# Side-chain preferences of a nanobody against methylated-DNA-protein-cysteine methyltransferase

Methylated-DNA-protein-cysteine methyltransferase repairs DNA by transferring an alkyl group from a damaged guanine to one of its own cysteines. The site considered here combines short helical stretches, neighbouring loops and the C-terminal tail of the chain.

Target sequence: MAILNGSCRLDLWYVHVAWQDDLVYRVRFAREGIAGSVPEEILRYCAGRPADLSSLRSIATEGETTFAKIYRAVRAIPCGETVTYGEVARMVGTAPRAVGAAMARNPTPIVVPCHRVVAKAGIGGFSPDLAIKETLLALERRGDVCTLEKRGVNR

Starting nanobody (VHH): EVQLVESGGGVVQPGRSLRLSCAASGFLFSYSSMHWVRQAPGKGLEWIGNINFRGSTIYNPSLKSLVTISRDDSTNTLYLQMNSLRAEDTAIYYCARAGYTFDGDVWYFILDSWGKGTLVTVSS

Predicted complex (target, then binder):
Amino acid sequence: MAILNGSCRLDLWYVHVAWQDDLVYRVRFAREGIAGSVPEEILRYCAGRPADLSSLRSIATEGETTFAKIYRAVRAIPCGETVTYGEVARMVGTAPRAVGAAMARNPTPIVVPCHRVVAKAGIGGFSPDLAIKETLLALERRGDVCTLEKRGVNR
Amino acid sequence: EVQLVESGGGVVQPGRSLRLSCAASGFLFSYSSMHWVRQAPGKGLEWIGNINFRGSTIYNPSLKSLVTISRDDSTNTLYLQMNSLRAEDTAIYYCARAGYTFDGDVWYFILDSWGKGTLVTVSS
């Protein structure tokens, strides 16, 4: 079994993905790309095209650690929506600081959409660069990336 | 502190149109989903619809043809356009920010921050 490594463009950054089949092991942002493929849905998302990222799995959501519980809750935030650090913390039964740490250490951003977790009065932080969070949120604001998602936040 | 202030209500004749406004402050409006609800005299709350931060709207099916929700993120203002008003549209209209709860599978909204409302009276 071989783990694939590749990259695709996201604005001024390259998104590097380590993955096998539908399981994503790592997503990271870099200023330079590498040869190799990324999952089709990540490629579509980064290009601002309709994408269904729920077809991928993240290694980060497996297990029963507090971080894994946080990542599962975050993964369920729909494209085009945000929740606060406090809301995630309340539903997982942890502190907002723990949610912040989990977001900063997220091994698979995009697939676990930590950019959709914001502070009450501002967008919050993002590793390695806040501009990436702004880019991802702007992509979801103006692009077609959310048009395939059928689940919404409704009641 | 979250503040939501509705305006634009008043007395209006049947068949006319009216636009309500909601001035928001104290939270990240530009990336929040916003809602309109109303309460007619002696009735329960009726959800009108919402708009997410990308501008996508979902409406109560019974009202879909009569209302349009829009937003201006540069002024932190939410709007409700109502057309062809009828006496049954007489109500207090509220804008609301959603809070969210997670059931283990999906996030769903609860309306946790409300304005004081603006009264619309439709009468001849």

Numbering is sequential along each chain and follows no antibody scheme. The binder's CDR1 and CDR2 meet target residues 80 to 82 and the helix bearing Leu137, Glu140 and Arg141, while CDR3 covers the surface around target Ala73, Val83 and Met91 and reaches the tail. All structures and binding effects are model predictions, and experiments might show otherwise. Each step makes one swap in the working design, the best variant so far, and is judged against it.

## Residues 107, 53, 54 and 102 against the target helices

Introduced into this binder, Trp107Ile is a predicted setback for binding, so the starting design stays. Binder Trp107, in CDR3, hydrogen-bonds to the backbone of target Ala73 and lies against Ala73, Ala76, Ile77, Val83, Glu87, Val88 and Met91. The variant has no reliable modelled pose, but isoleucine is probably too small to cover this largely nonpolar patch, and its side chain cannot donate a hydrogen bond.

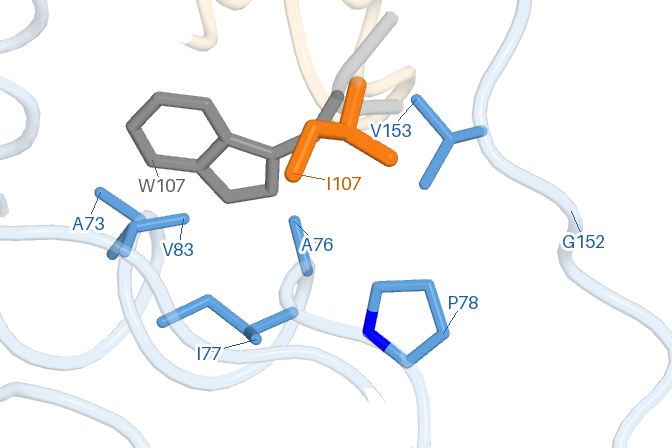
Trp107Ile near target Ala73, Ala76, Ile77 and Val83, with the old side chain in gray, the new one in orange and target residues in blue. Dashes in these pictures mark polar contacts in a single prediction; the text counts only contacts that most of the models share.

Predicted binding with Phe53Trp worsens sharply, and the swap is dropped. Binder Phe53, in CDR2, sits between the target's Gly80 to Thr82 loop and its helical Leu137, Glu140 and Arg141, with a backbone hydrogen bond to Arg141. The tryptophan's placement is uncertain, though its larger ring system may not fit between loop and helix.

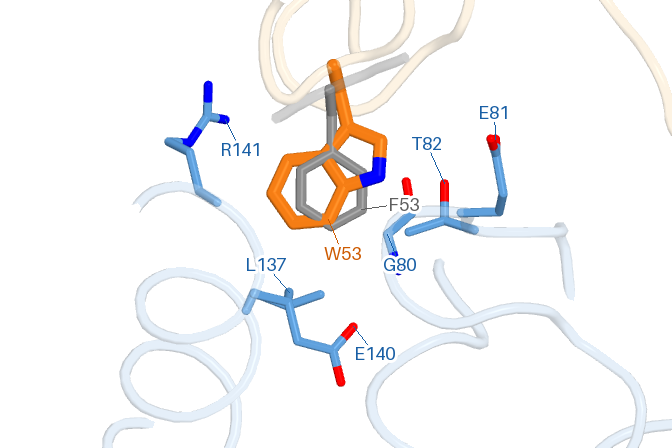
Phe53Trp with target Gly80, Thr82, Leu137 and Arg141.

Under the Arg54Met variant, interaction with the target is expected to be strongly disfavoured, so arginine remains. Binder Arg54 rests against target Gly80, Arg141 and Cys146 and hydrogen-bonds to the backbones of Glu140 and Gly143. Methionine has neither the charge nor the donor groups of arginine, but without a dependable structure the contacts cannot establish the cause.

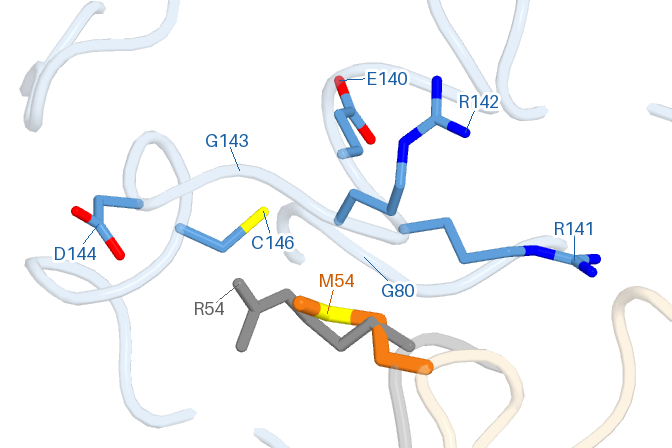
Arg54Met with target Gly80, Glu140, Gly143 and Cys146.

Introduced into the binder, Phe102Gly gives a computed affinity that is improved, and this variant becomes the working design. The CDR3 phenylalanine lies on target Ala73, Ala76 and Met91, whereas glycine only grazes Met91. Binder Tyr100 also loses its backbone hydrogen bond to target Arg90, and binder Thr101 its contact with Met91. These losses do not explain a gain. Removing the ring may relieve crowding or let the loop adopt a less strained shape.

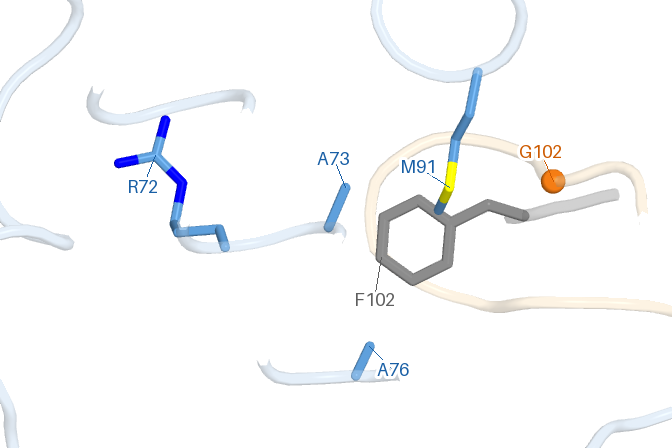
Phe102Gly with target Arg72, Ala73, Ala76 and Met91.

## CDR2 around target Gly80

According to the prediction, the Phe53Tyr variant binds the target far worse than the working design, which is retained. Binder Phe53 here contacts target Gly80, Glu81, Thr82, Glu140 and Arg141. Tyrosine adds only a hydroxyl, yet the complex can no longer be placed with confidence, which suggests little room at the tip of the ring.

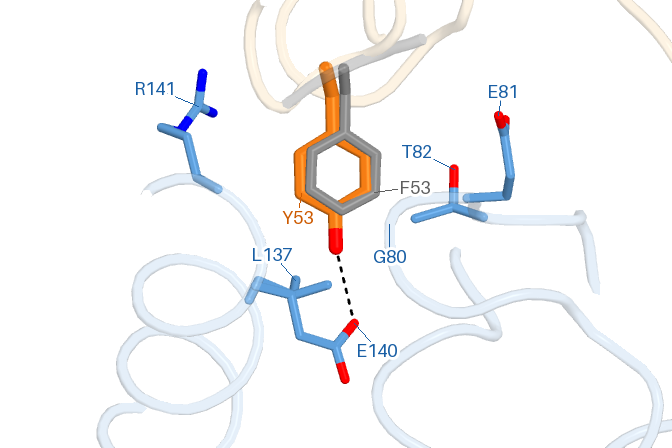
Phe53Tyr with target Glu81, Thr82, Leu137 and Glu140.

Introduced into this binder, Arg54Glu is a large setback for predicted binding and is not kept. The new contacts are uncertain, and glutamate cannot reproduce arginine's hydrogen bonds to the backbones of target Glu140 and Gly143. A negative charge beside Glu140 and nearby carbonyl oxygens plausibly contributes to the penalty.

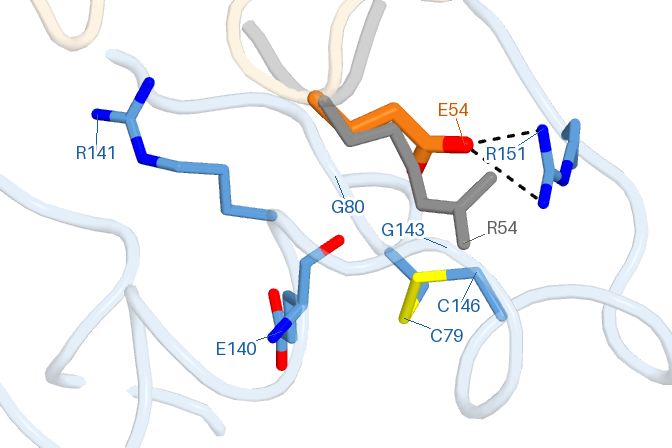
Arg54Glu with target Gly80, Glu140, Arg141 and Cys146.

Modelled binding with Phe53Trp, now in the design carrying Gly102, again worsens greatly, so phenylalanine stays. Its seat between target Thr82 and Arg141 gives way to no trustworthy pose. The agreement between the two backgrounds points to a local problem of fit that the CDR3 change does not relieve.

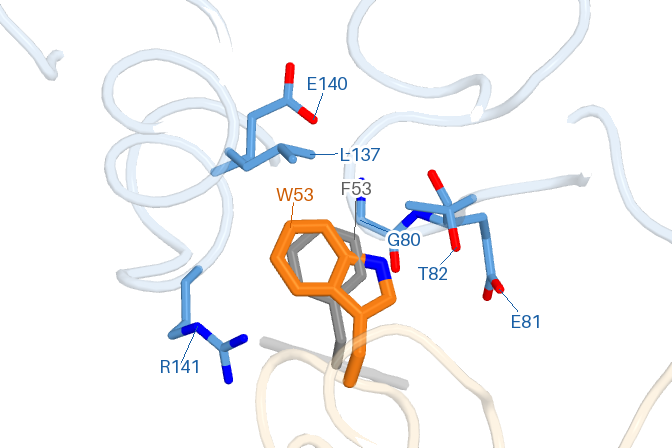
Phe53Trp with target Gly80, Glu81, Thr82 and Arg141.

Under the Asn52Leu variant, interaction is predicted to be heavily disfavoured, and the swap is discarded. Binder Asn52 hydrogen-bonds to the backbone of target Gly80. Leucine's contacts cannot be assigned, but this somewhat bulkier, nonpolar side chain would probably leave the target backbone without a polar partner.

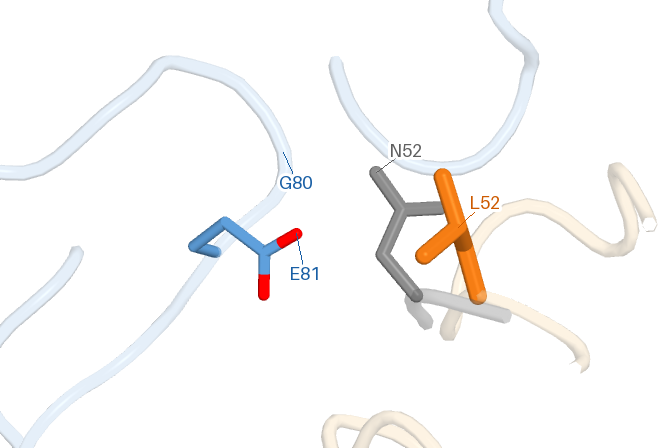
Asn52Leu with target Gly80 and Glu81.

## The target's tail and Glu81

Introduced into the binder, Phe109Ser gives a predicted affinity that is severely compromised, leaving the working design unchanged. Binder Phe109, in CDR3, lies along target Val153, Asn154 and Arg155, and its backbone hydrogen-bonds to that of Asn154. The variant yields no convincing pose. The ring may hold the tail in position for backbone pairing, a task for which serine offers little surface.

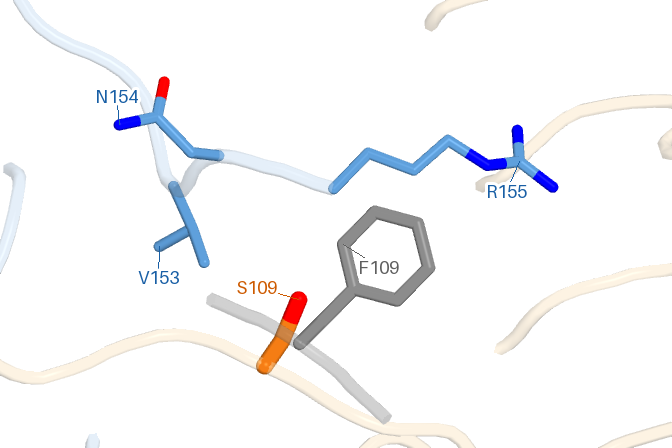
Phe109Ser, laid onto the earlier design's pose, with target Val153, Asn154 and Arg155.

According to the prediction, the Ser33Tyr variant binds much worse than the working design, and it is set aside. Binder Ser33, in CDR1, hydrogen-bonds to target Glu81. Tyrosine also has a hydroxyl, but carries it much farther from the backbone. Although its position is unresolved, it would likely overshoot the glutamate and crowd the target loop.

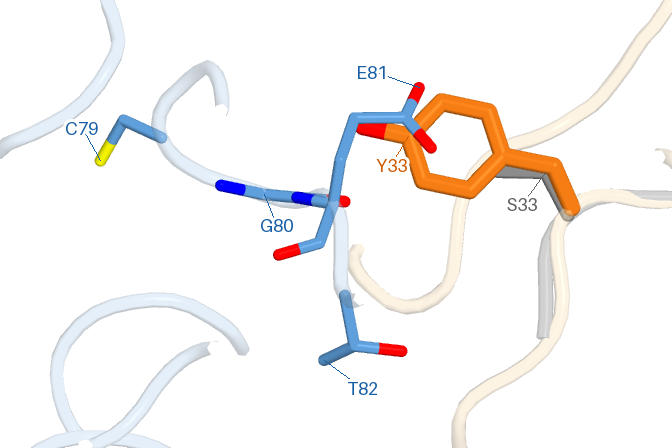
Ser33Tyr, laid onto the earlier design's pose, with target Cys79 to Thr82.

## Positions facing target Cys146 and Ala76

Introduced into this binder, Arg54Ile is a predicted improvement for binding and joins Phe102Gly in the working design. Isoleucine gives up the hydrogen bonds to target Glu140 and Gly143, keeps contact with Gly80, Arg141 and Cys146, and now rests against Glu140. Next door, binder Phe53 exchanges its contact with target Glu140 for one with Leu137.

Arginine's charge and hydrogen bonds thus appear dispensable, but methionine's result indicates that nonpolar character is not enough. One reading is that a compact, β-branched side chain fits well enough to repay the lost bonds, while a long, flexible one does not.

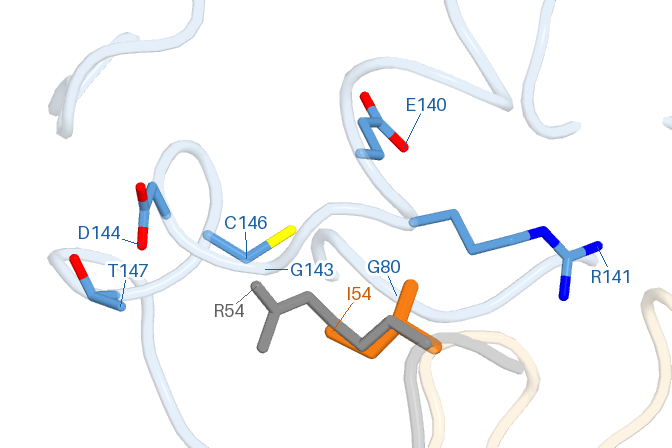
Arg54Ile with target Gly80, Glu140, Arg141 and Cys146.

Computed binding with Asp105Ser improves, and this swap is also carried forward. Both the aspartate and the serine at this CDR3 position merely brush target Ala76 and Met91, so the contacts offer no explanation. Shedding a charge beside a nonpolar surface may lower the cost of displacing water.

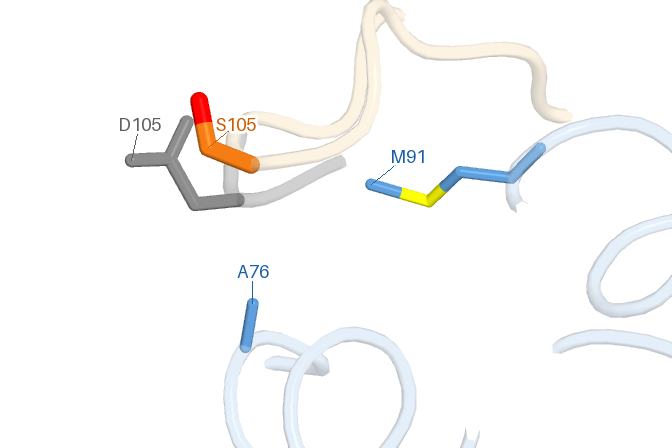
Asp105Ser with target Ala76 and Met91.

## CDR3 and the edge of CDR2

Under the Tyr100Thr variant, interaction with the target is expected to be strongly disfavoured, so tyrosine is kept. Binder Tyr100 hydrogen-bonds to target Glu81, lies against Val83 and Glu87, and bonds to Glu87 through its backbone. The variant cannot be positioned reliably, but threonine is presumably too short to cover Val83 and reach Glu81.

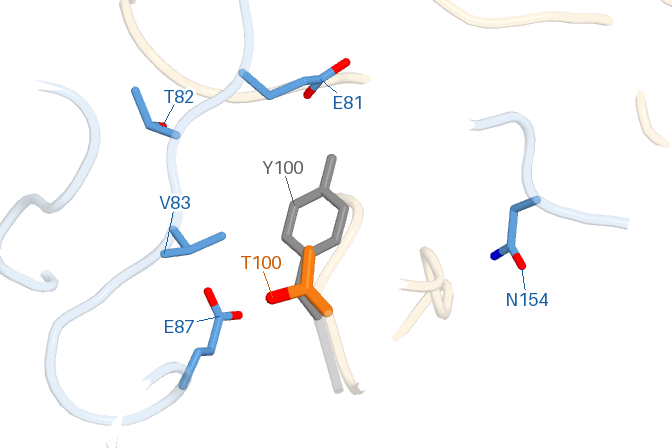
Tyr100Thr with target Glu81, Val83 and Glu87.

Introduced into the binder, Gly102Trp gives a modelled affinity that is greatly compromised, and glycine remains. Binder Gly102 makes only glancing contact with target Met91, and the tryptophan variant has no well-defined pose. Glycine ranks above both aromatic residues, consistent with bulk being a burden at this point in the loop.

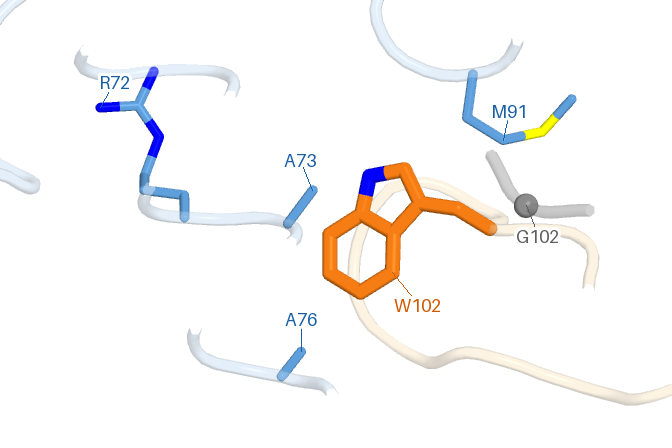
Gly102Trp with target Arg72, Ala73, Ala76 and Met91.

According to the prediction, the Ile58Arg variant binds about as well as the working design, so this step changes nothing. Binder Ile58, in CDR2, scarcely reaches target Gly152, whereas arginine settles against target Arg151. The added contact may be offset by the nearness of like charges, or may be too peripheral to matter.

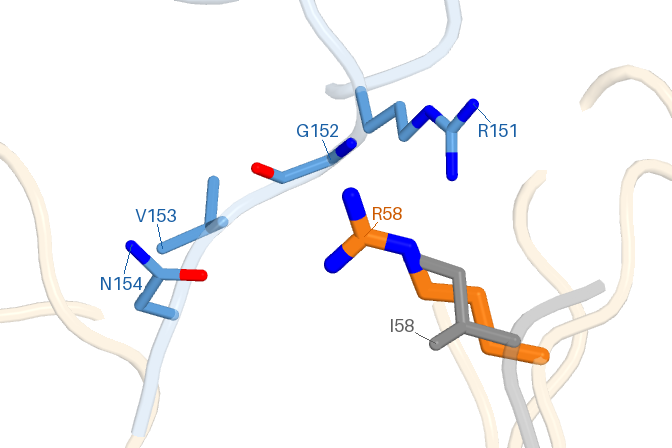
Ile58Arg with target Arg151 to Asn154.

Introduced into this binder, Tyr100Phe is a major setback for predicted binding and is not adopted. Phenylalanine retains the contact with target Val83 and the backbone hydrogen bond to Glu87, but loses the bond to Glu81 and the packing against Glu87. Binder Phe109 also ceases to rest on target Asn154. Together with the threonine step, this suggests that the position needs a hydroxyl held at the far end of a ring.

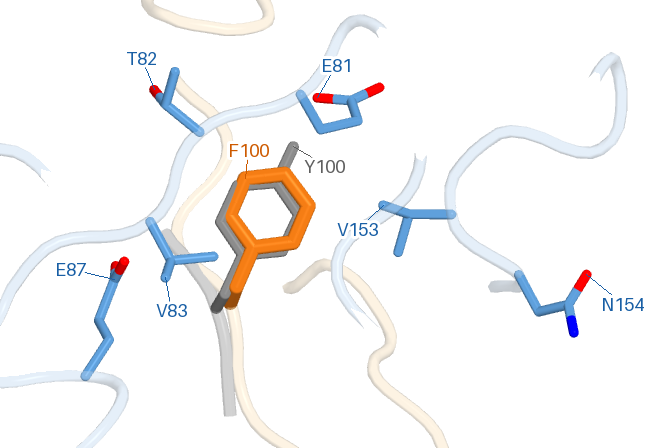
Tyr100Phe with target Glu81, Val83, Glu87 and Asn154.

Predicted binding with Gly104Ile worsens steeply, and the swap is dropped. Binder Gly104 only skims target Met91, and the variant's pose is uncertain, so lost contacts are an unlikely cause. Glycine may permit a CDR3 turn that β-branched isoleucine resists, or there may be no space for a side chain.

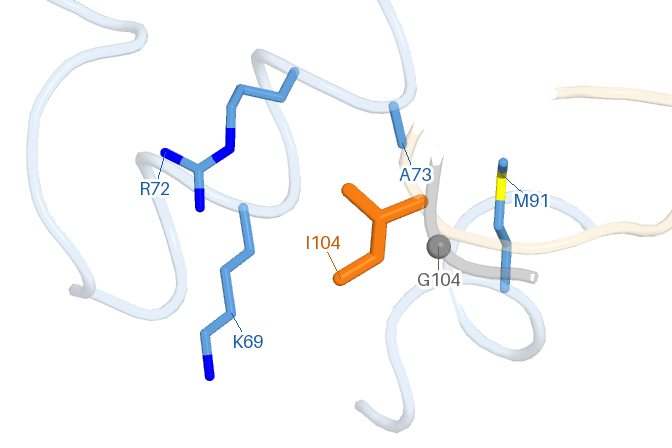
Gly104Ile with target Lys69, Arg72, Ala73 and Met91.

## The interface as a whole

The best design in the series is Arg54Ile+Phe102Gly+Asp105Ser. It is predicted to bind far better than the start, and its interface is modelled with confidence.

Final nanobody: EVQLVESGGGVVQPGRSLRLSCAASGFLFSYSSMHWVRQAPGKGLEWIGNINFIGSTIYNPSLKSLVTISRDDSTNTLYLQMNSLRAEDTAIYYCARAGYTGDGSVWYFILDSWGKGTLVTVSS

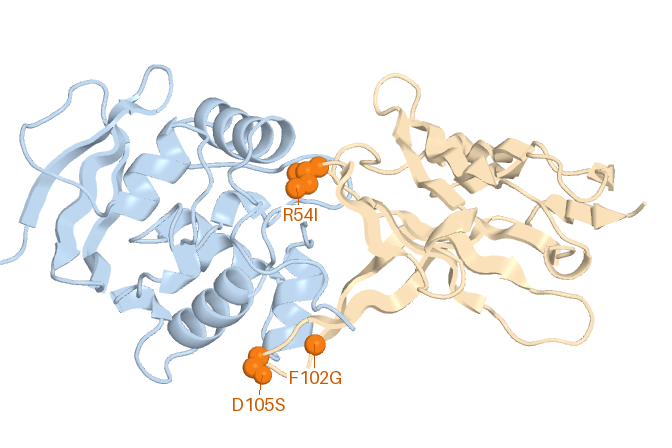
The final complex, with the target in pale blue, the binder in pale orange and the changes Arg54Ile+Phe102Gly+Asp105Ser as orange spheres.

The predictions favour an interface carried by aromatic binder residues: Phe53 between the target's Gly80 loop and Leu137 helix, Tyr100 with its hydroxyl on Glu81, Trp107 across the patch from Ala73 to Met91, and Phe109 along the tail. Small polar side chains suit binder positions 33 and 52, facing target Glu81 and Gly80, and compact, branched isoleucine is the preferred residue of those tried at 54. Binder Leu28, Tyr31 and Tyr108 also make contact, but their importance is untested. Within CDR3, the preference is for small, uncharged residues, with glycine at 102 and 104 and serine at 105. Position 58 in CDR2 accepts either isoleucine or arginine.

The predictions argue against enlarging the ring at 53, removing the rings at 100, 107 or 109, and losing the Tyr100 hydroxyl. They likewise disfavour bulk at 33, 102 or 104, leucine at 52, and methionine or glutamate at 54. Additional contact alone does not ensure better predicted binding, as positions 58 and 102 both show.